User: The target is a DUF503 domain-containing protein from Bacillales: MMASVRCELFIYEAQSLKDKRSVLQSVLRKVRQRCNVSAAETGYQQTWQRAELSLCAVAASKKSAEAELLRALAIIDQAEAAERTLTNWEWA

The starting binder is an antibody Fv: VH: EVKLEESGGGLVQPGGSMKLSCAASGFLFIFRNMDWVRQSPEKGLEWVAEILIKEYNYATNYAESVKGRFTISRDDSRSVVYLQMNNLKPEDTGIYYCTGKNFSYWGQGTTLTVSS VL: DIVLTQSPASLAVSLGQRATISCRASESIFLYLMDYLNWFQQKAGQPPKFLIYAADMLQSGVPARFSGSGSGTDFSLIIHPVEEDDTAVYFCQQVAKLPYTFGGGTKLEIK

Folding the sequences together gives this model.
């Protein structure tokens, strides 16, 4: 069973793409370290204060795949430098 | 910089009413649930109420000890959360904190004293 | 309601040593592959300061000498090495199930 989520982040004080990359790398490192998910920036690559992140989980059940993604979103939501503004769930 | 500033506390008699306000800035208020937590020497930290964001129809939840007496609300255009407190009891005495971003940010608190 | 029991109620620890503060939940707070346990520090006259979420995830800006461990019902906050600035009351909080609840607090003193 596979589940995915796309979310948009607002990066509060990014003054360059380097600033955004630093925030995103910190968030993604925590997510990958603690969650069994694949995650990547998939949109707004040239925008300083916006990012789209796509996350995918594979598990034995839909509930388990969704739990991995919910855990990842909880980590994203605790980041001080960013705010999750849009969330689109997709299940395959 | 995230800033939460509570106001509206004071001295009130049992059975009275009070409305607390919390002005929020430094984050996208409309994307965050908001909570009130109170603190007293007798009971320590107690969660009081939460209000969810518009996506969840501003749903609210309350501690059993305040249900029916307290009403949490929010004004997204002004980035303010409110706590209307009715039929106040001595056990409601304490410091009331506004908290947001999943309890990661707290205001300085406003003191409510319910005493005859 | 999920009751959080902290122990000890107070402890005194020498500078540079390890402080360990326990929080025990009356039922498991492990849900959706995550322990919904926060830790806070509160100094006199100040609001609680957020330290740790998800039992062991350190909040940005919190010194690395703070750490959390445990899962399910048994959790610990560990401070090593203890510094003078760590004198405070420490609280755990569960956010797994409404109503959200706090532990009774543990007072840490530096002797």

Where do they meet?

Advisor: Numbering each chain sequentially, the heavy chain mainly covers target strand residues Phe10, Glu83 and Thr85 and loop residue Tyr12. The light chain lies along the target's helix from Ala67 to Gln78 and reaches Arg34. All structures and binding effects here are computed, not measured.

User: The first trial combines heavy-chain F31L and light-chain L33K. Phe31 rests on target Thr85, while Leu33 touches Ala67 and Glu68, its backbone hydrogen-bonding to Arg71. Which way does binding move?

Advisor: Sharply downward, in the prediction. No reliable complex emerges. Losing a ring or putting positive charge near target Arg71 could be responsible.

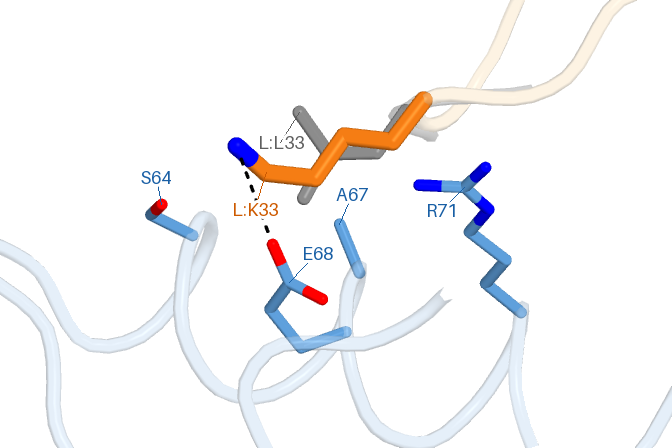
Light-chain L33K near target Ala67, Glu68 and Arg71, with the old side chain gray, the new orange and the target blue. Dashes in these pictures mark polar contacts in a single prediction; the description keeps to bonds found in a majority of the models.

User: What would you expect from heavy-chain L28F with light-chain L33N? Leu28 nestles among target Phe10, Tyr12 and Glu83, with a backbone hydrogen bond to Tyr12; Leu33 lies on the helix.

Advisor: Expect much weaker binding. The binder's placement becomes uncertain. Phenylalanine may fit poorly, and asparagine gives up nonpolar surface.

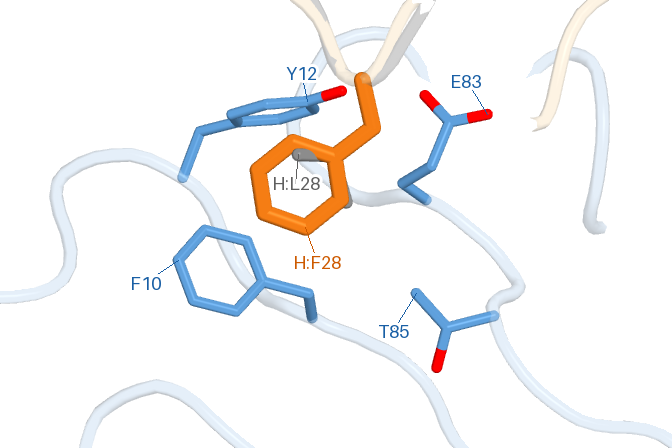
Heavy-chain L28F beside target Phe10, Tyr12 and Glu83.

User: Heavy-chain Phe31 meets target Thr85, Asn102 grazes Asp77 and Gln78, and Ser104 grazes Gln78. Do F31T, N102T and S104N strengthen binding?

Advisor: No, predicted binding weakens greatly, leaving no dependable structure. Threonine may be too small to replace the ring, though this trial alone cannot show that.

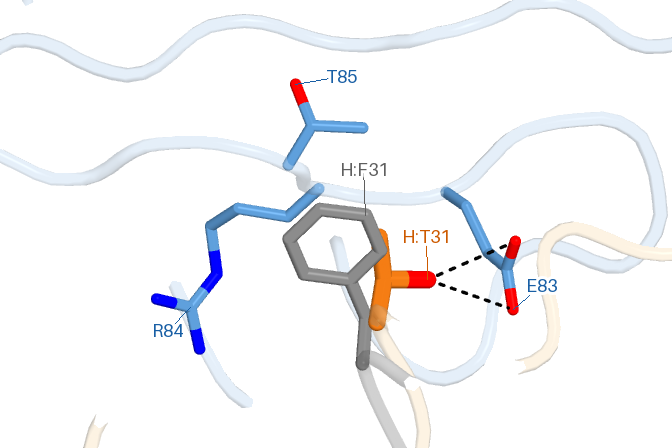
Heavy-chain F31T near target Glu83, Arg84 and Thr85.

User: Next come heavy-chain L28V and light-chain Y32R and S60N. Leu28 sits against target Phe10 and Tyr12, Tyr32 touches Ala67, and Ser60 brushes Glu80. Which direction?

Advisor: Far downward, as modelled, with no convincing arrangement. Valine may fall short of the target's rings, or arginine may suit nonpolar Ala67 badly.

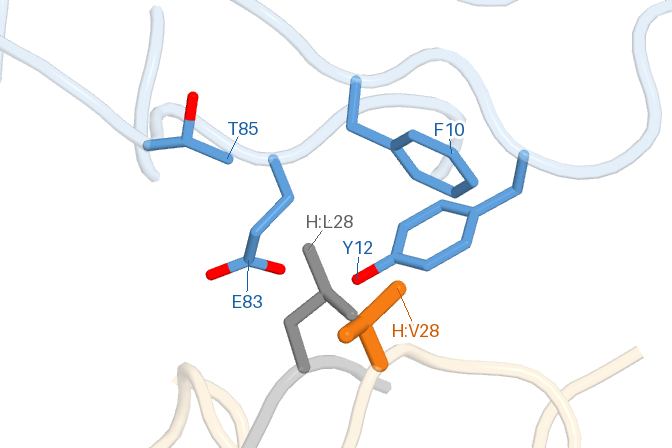
Heavy-chain L28V beside target Phe10, Tyr12 and Glu83.

User: What about heavy-chain L28I with light-chain L33D, replacing the leucines at target Tyr12 and Ala67 respectively?

Advisor: Expect a large loss of binding. The complex is unresolved. Isoleucine branches closer to the backbone than leucine, and aspartate could repel target Glu68; either might matter.

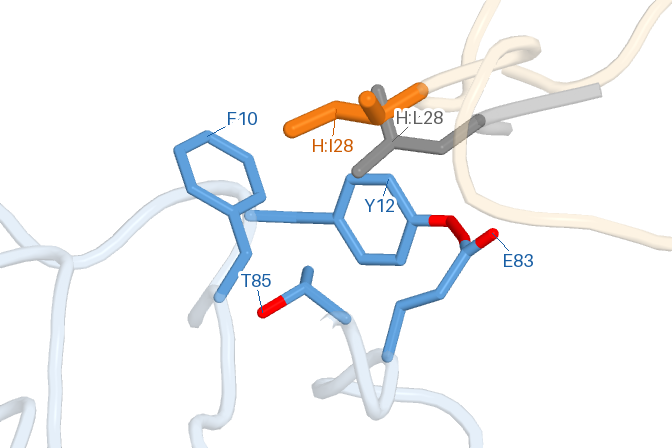
Heavy-chain L28I near target Phe10, Tyr12 and Glu83.

User: Heavy-chain Arg32 salt-bridges target Glu83 and hydrogen-bonds to Asp77's backbone, heavy-chain Ser104 skims Gln78, and light-chain Tyr32 meets Ala67. Do heavy-chain R32W and S104Y with light-chain Y32I improve binding?

Advisor: No, computed binding falls steeply, and no trustworthy pose remains. Tryptophan cannot make the salt bridge, a plausible contributor.

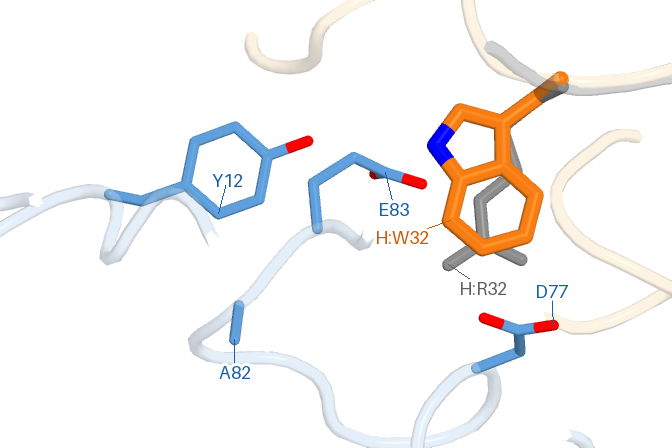
Heavy-chain R32W, overlaid on the earlier pose, near target Asp77 and Glu83.

User: Take heavy-chain L28E and R32N with light-chain Y32L. The old residues contact target Tyr12, Glu83 and Ala67, respectively. Where does binding go?

Advisor: The prediction drops far, without a settled complex. Adding negative charge and removing positive charge beside target Glu83 probably both hurt.

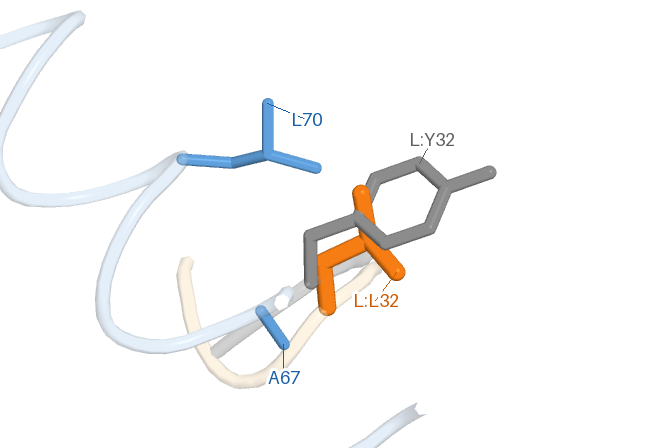
Light-chain Y32L, overlaid on the earlier pose, near target Ala67 and Leu70.

User: What would you expect from just heavy-chain N102T and S104N, where both original residues graze target Gln78?

Advisor: Expect roughly unchanged binding, so the starting design remains the current lead. Heavy-chain Asn104 and light-chain Gln59 gain hydrogen bonds to Gln78, while light-chain Phe50 loses contact with it, perhaps an even trade. Since this pair is tolerated, F31T likely drove the third trial's loss.

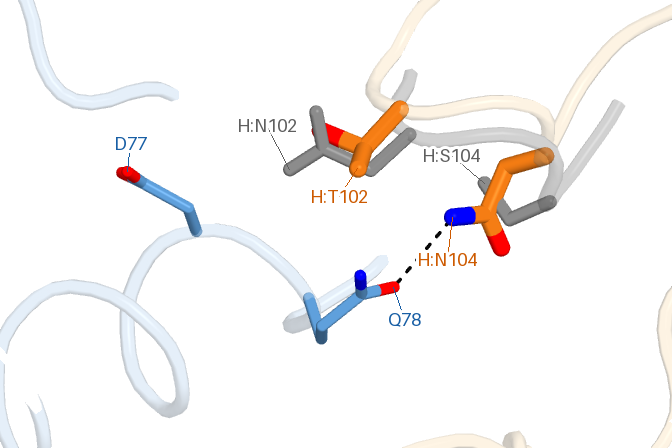
Heavy-chain S104N and N102T beside target Asp77 and Gln78.

User: Heavy-chain Lys101 hydrogen-bonds to the target backbone at Ala79 and Glu80. Light-chain Tyr53 leans on Gln78, and Met57 on Lys30, Arg34 and Ile75. Do K101R, Y53N and M57W give stronger binding?

Advisor: No, modelled binding is much weaker, with no credible placement. Asparagine may cover Gln78 poorly, or the larger replacements may crowd the interface.

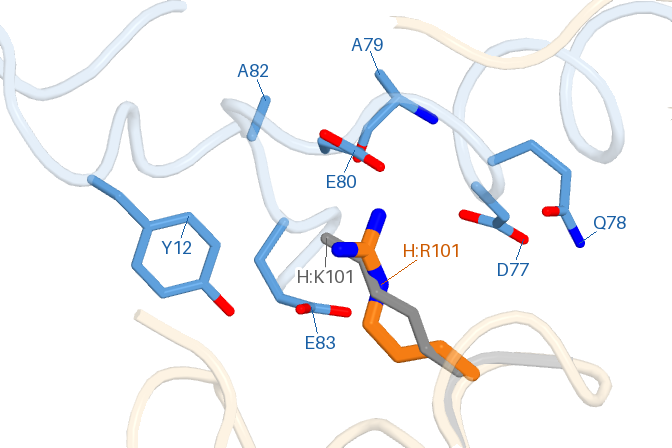
Heavy-chain K101R, overlaid on the earlier pose, near target Gln78, Ala79 and Glu80.

User: Consider heavy-chain F31Y, I53K and Y105V. Phe31 touches target Thr85, Ile53 has no consistent partner, and Tyr105 brushes Glu80. Which way does binding move?

Advisor: Upward, in the prediction, making this the current lead. Tyr31 touches both Glu83 and Thr85, Val105 makes no lasting contact, and Lys53 sits near the like-charged target Arg84. Heavy-chain Lys101 trades its earlier hydrogen bonds for one to Gln78, which Asn102 also bonds. The broader reach of the retained ring may help, but no swap is isolated.

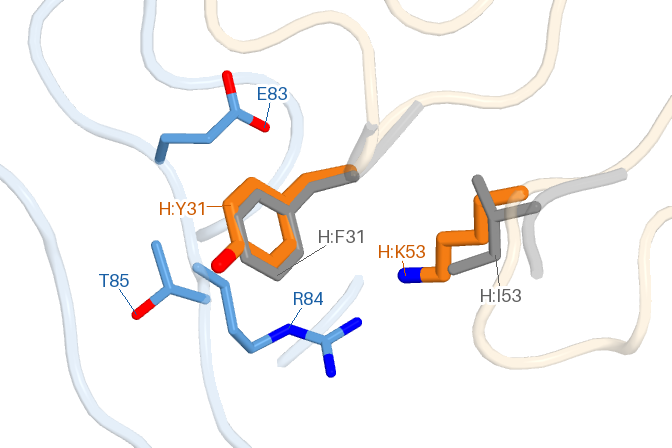
Heavy-chain F31Y and I53K near target Glu83, Arg84 and Thr85.

User: On that lead, what would light-chain Y53L and L58M do? Tyr53 lies against target Gln78, and Leu58 skims Lys30.

Advisor: Expect far weaker binding. Leu53 still touches Gln78, but Met58 has no steady partner. Both heavy-chain hydrogen bonds to Gln78 disappear, while light-chain Gln59 gains one. A flat ring may support Gln78 better than leucine does.

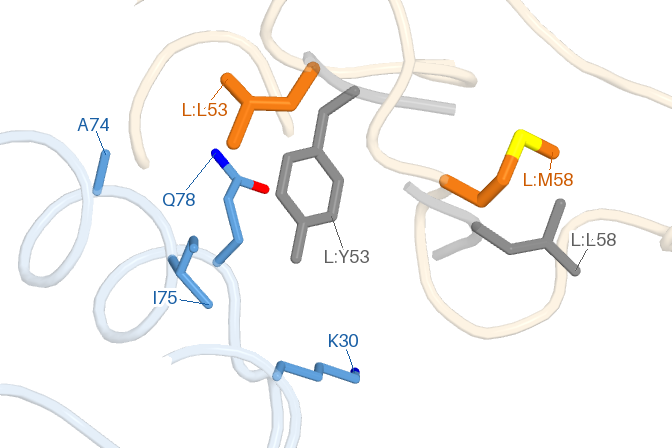
Light-chain Y53L and L58M near target Lys30, Ile75 and Gln78.

User: Heavy-chain Lys101 and light-chain Tyr53 both engage target Gln78, and light-chain Asp56 salt-bridges Arg34. Do K101I, Y53D and D56G beat the current lead?

Advisor: No, predicted binding is far poorer, and the pose is indeterminate. Losing the ring and the salt bridge together is a plausible cause.

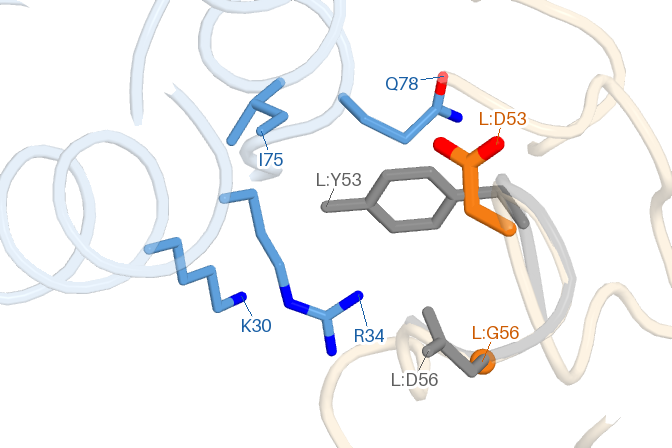
Light-chain Y53D and D56G, overlaid on the earlier pose, near target Arg34 and Gln78.

User: Now light-chain Y32G and L33Y. Tyr32 touches target Ala67, and Leu33 touches Ala67, Glu68 and Arg71. Which direction?

Advisor: Downward, as computed. Gly32 hardly reaches Ala67. Tyr33 keeps the backbone bond to Arg71 and exchanges Glu68 for Leu70. Light-chain Met34 loses Arg71, and the heavy-chain bonds to Gln78 vanish. The new ring may not make up for the missing one.

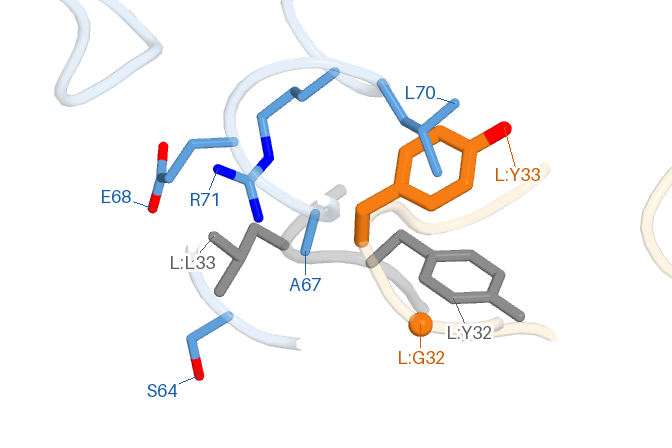
Light-chain L33Y and Y32G beside target Ala67, Glu68, Leu70 and Arg71.

User: What would you expect from light-chain Y36Q and K97R? Neither original residue consistently touches the target.

Advisor: Expect stronger binding; this becomes the current lead. Neither new residue makes steady contact, light-chain Tyr32 shifts from target Ala67 to Leu70, and the heavy-chain bonds to Gln78 are lost here too, so they seem dispensable. The contacts do not explain the gain.

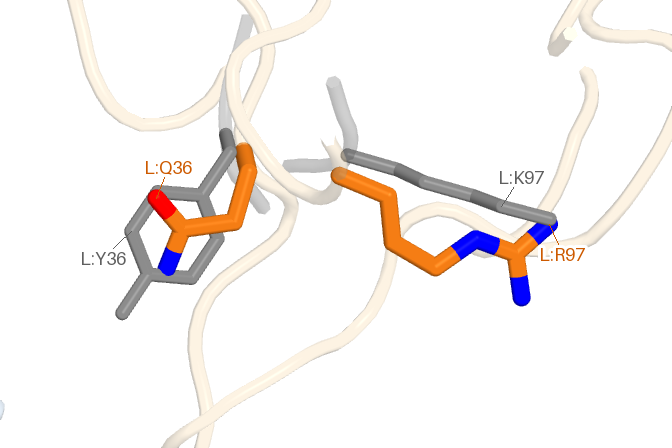
Light-chain Y36Q and K97R, with no target residue close enough to draw.

User: Heavy-chain Ser104 grazes target Gln78, light-chain Asp56 pairs with Arg34, and light-chain Met57 touches Arg34 and Ile75. Do S104R, D56E and M57R strengthen binding?

Advisor: No, modelled binding weakens drastically, with no reliable structure. Arg57 could repel target Arg34, and the longer glutamate could misalign the salt bridge.

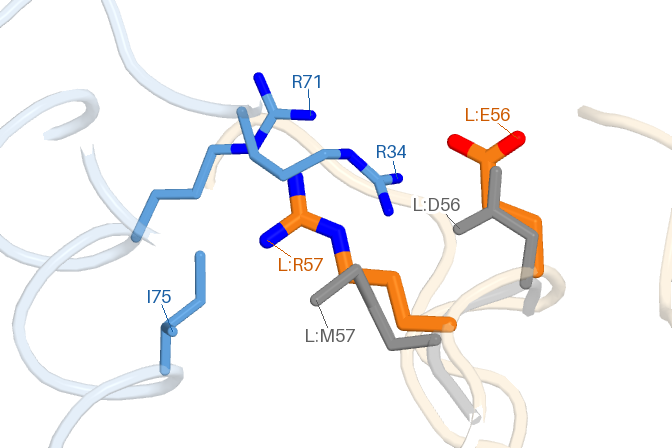
Light-chain M57R and D56E, overlaid on the earlier pose, near target Arg34 and Ile75.

User: Which design comes out best, and what does this target want?

Advisor: The best carries heavy-chain F31Y, I53K and Y105V with light-chain Y36Q and K97R. It is predicted to bind far better than the start, with moderate confidence in its interface: VH: EVKLEESGGGLVQPGGSMKLSCAASGFLFIYRNMDWVRQSPEKGLEWVAEILKKEYNYATNYAESVKGRFTISRDDSRSVVYLQMNNLKPEDTGIYYCTGKNFSVWGQGTTLTVSS VL: DIVLTQSPASLAVSLGQRATISCRASESIFLYLMDQLNWFQQKAGQPPKFLIYAADMLQSGVPARFSGSGSGTDFSLIIHPVEEDDTAVYFCQQVARLPYTFGGGTKLEIK

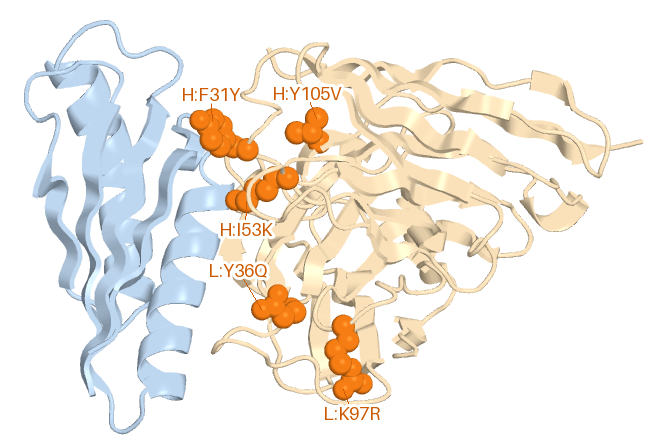
The whole final complex, target pale blue and binder pale orange, with side chains that differ from the start as orange spheres.

On the heavy chain, the predictions favor Phe27 and Leu28 against target Tyr12, an aromatic ring at 31 over Thr85, and positive Arg32 opposite Glu83. On the light chain, they favor Tyr32, Leu33 and Met34 covering the helix, Phe50 and Tyr53 against Gln78, negative Asp56 opposite Arg34, and flexible, nonpolar Met57 on Ile75.

They argue against shrinking the contacting rings, replacing heavy-chain Leu28 or light-chain Leu33, or disturbing either salt bridge, and extra hydrogen bonds to target Gln78 offer no clear benefit. Because every trial combines swaps, most of these single-position preferences remain inferences.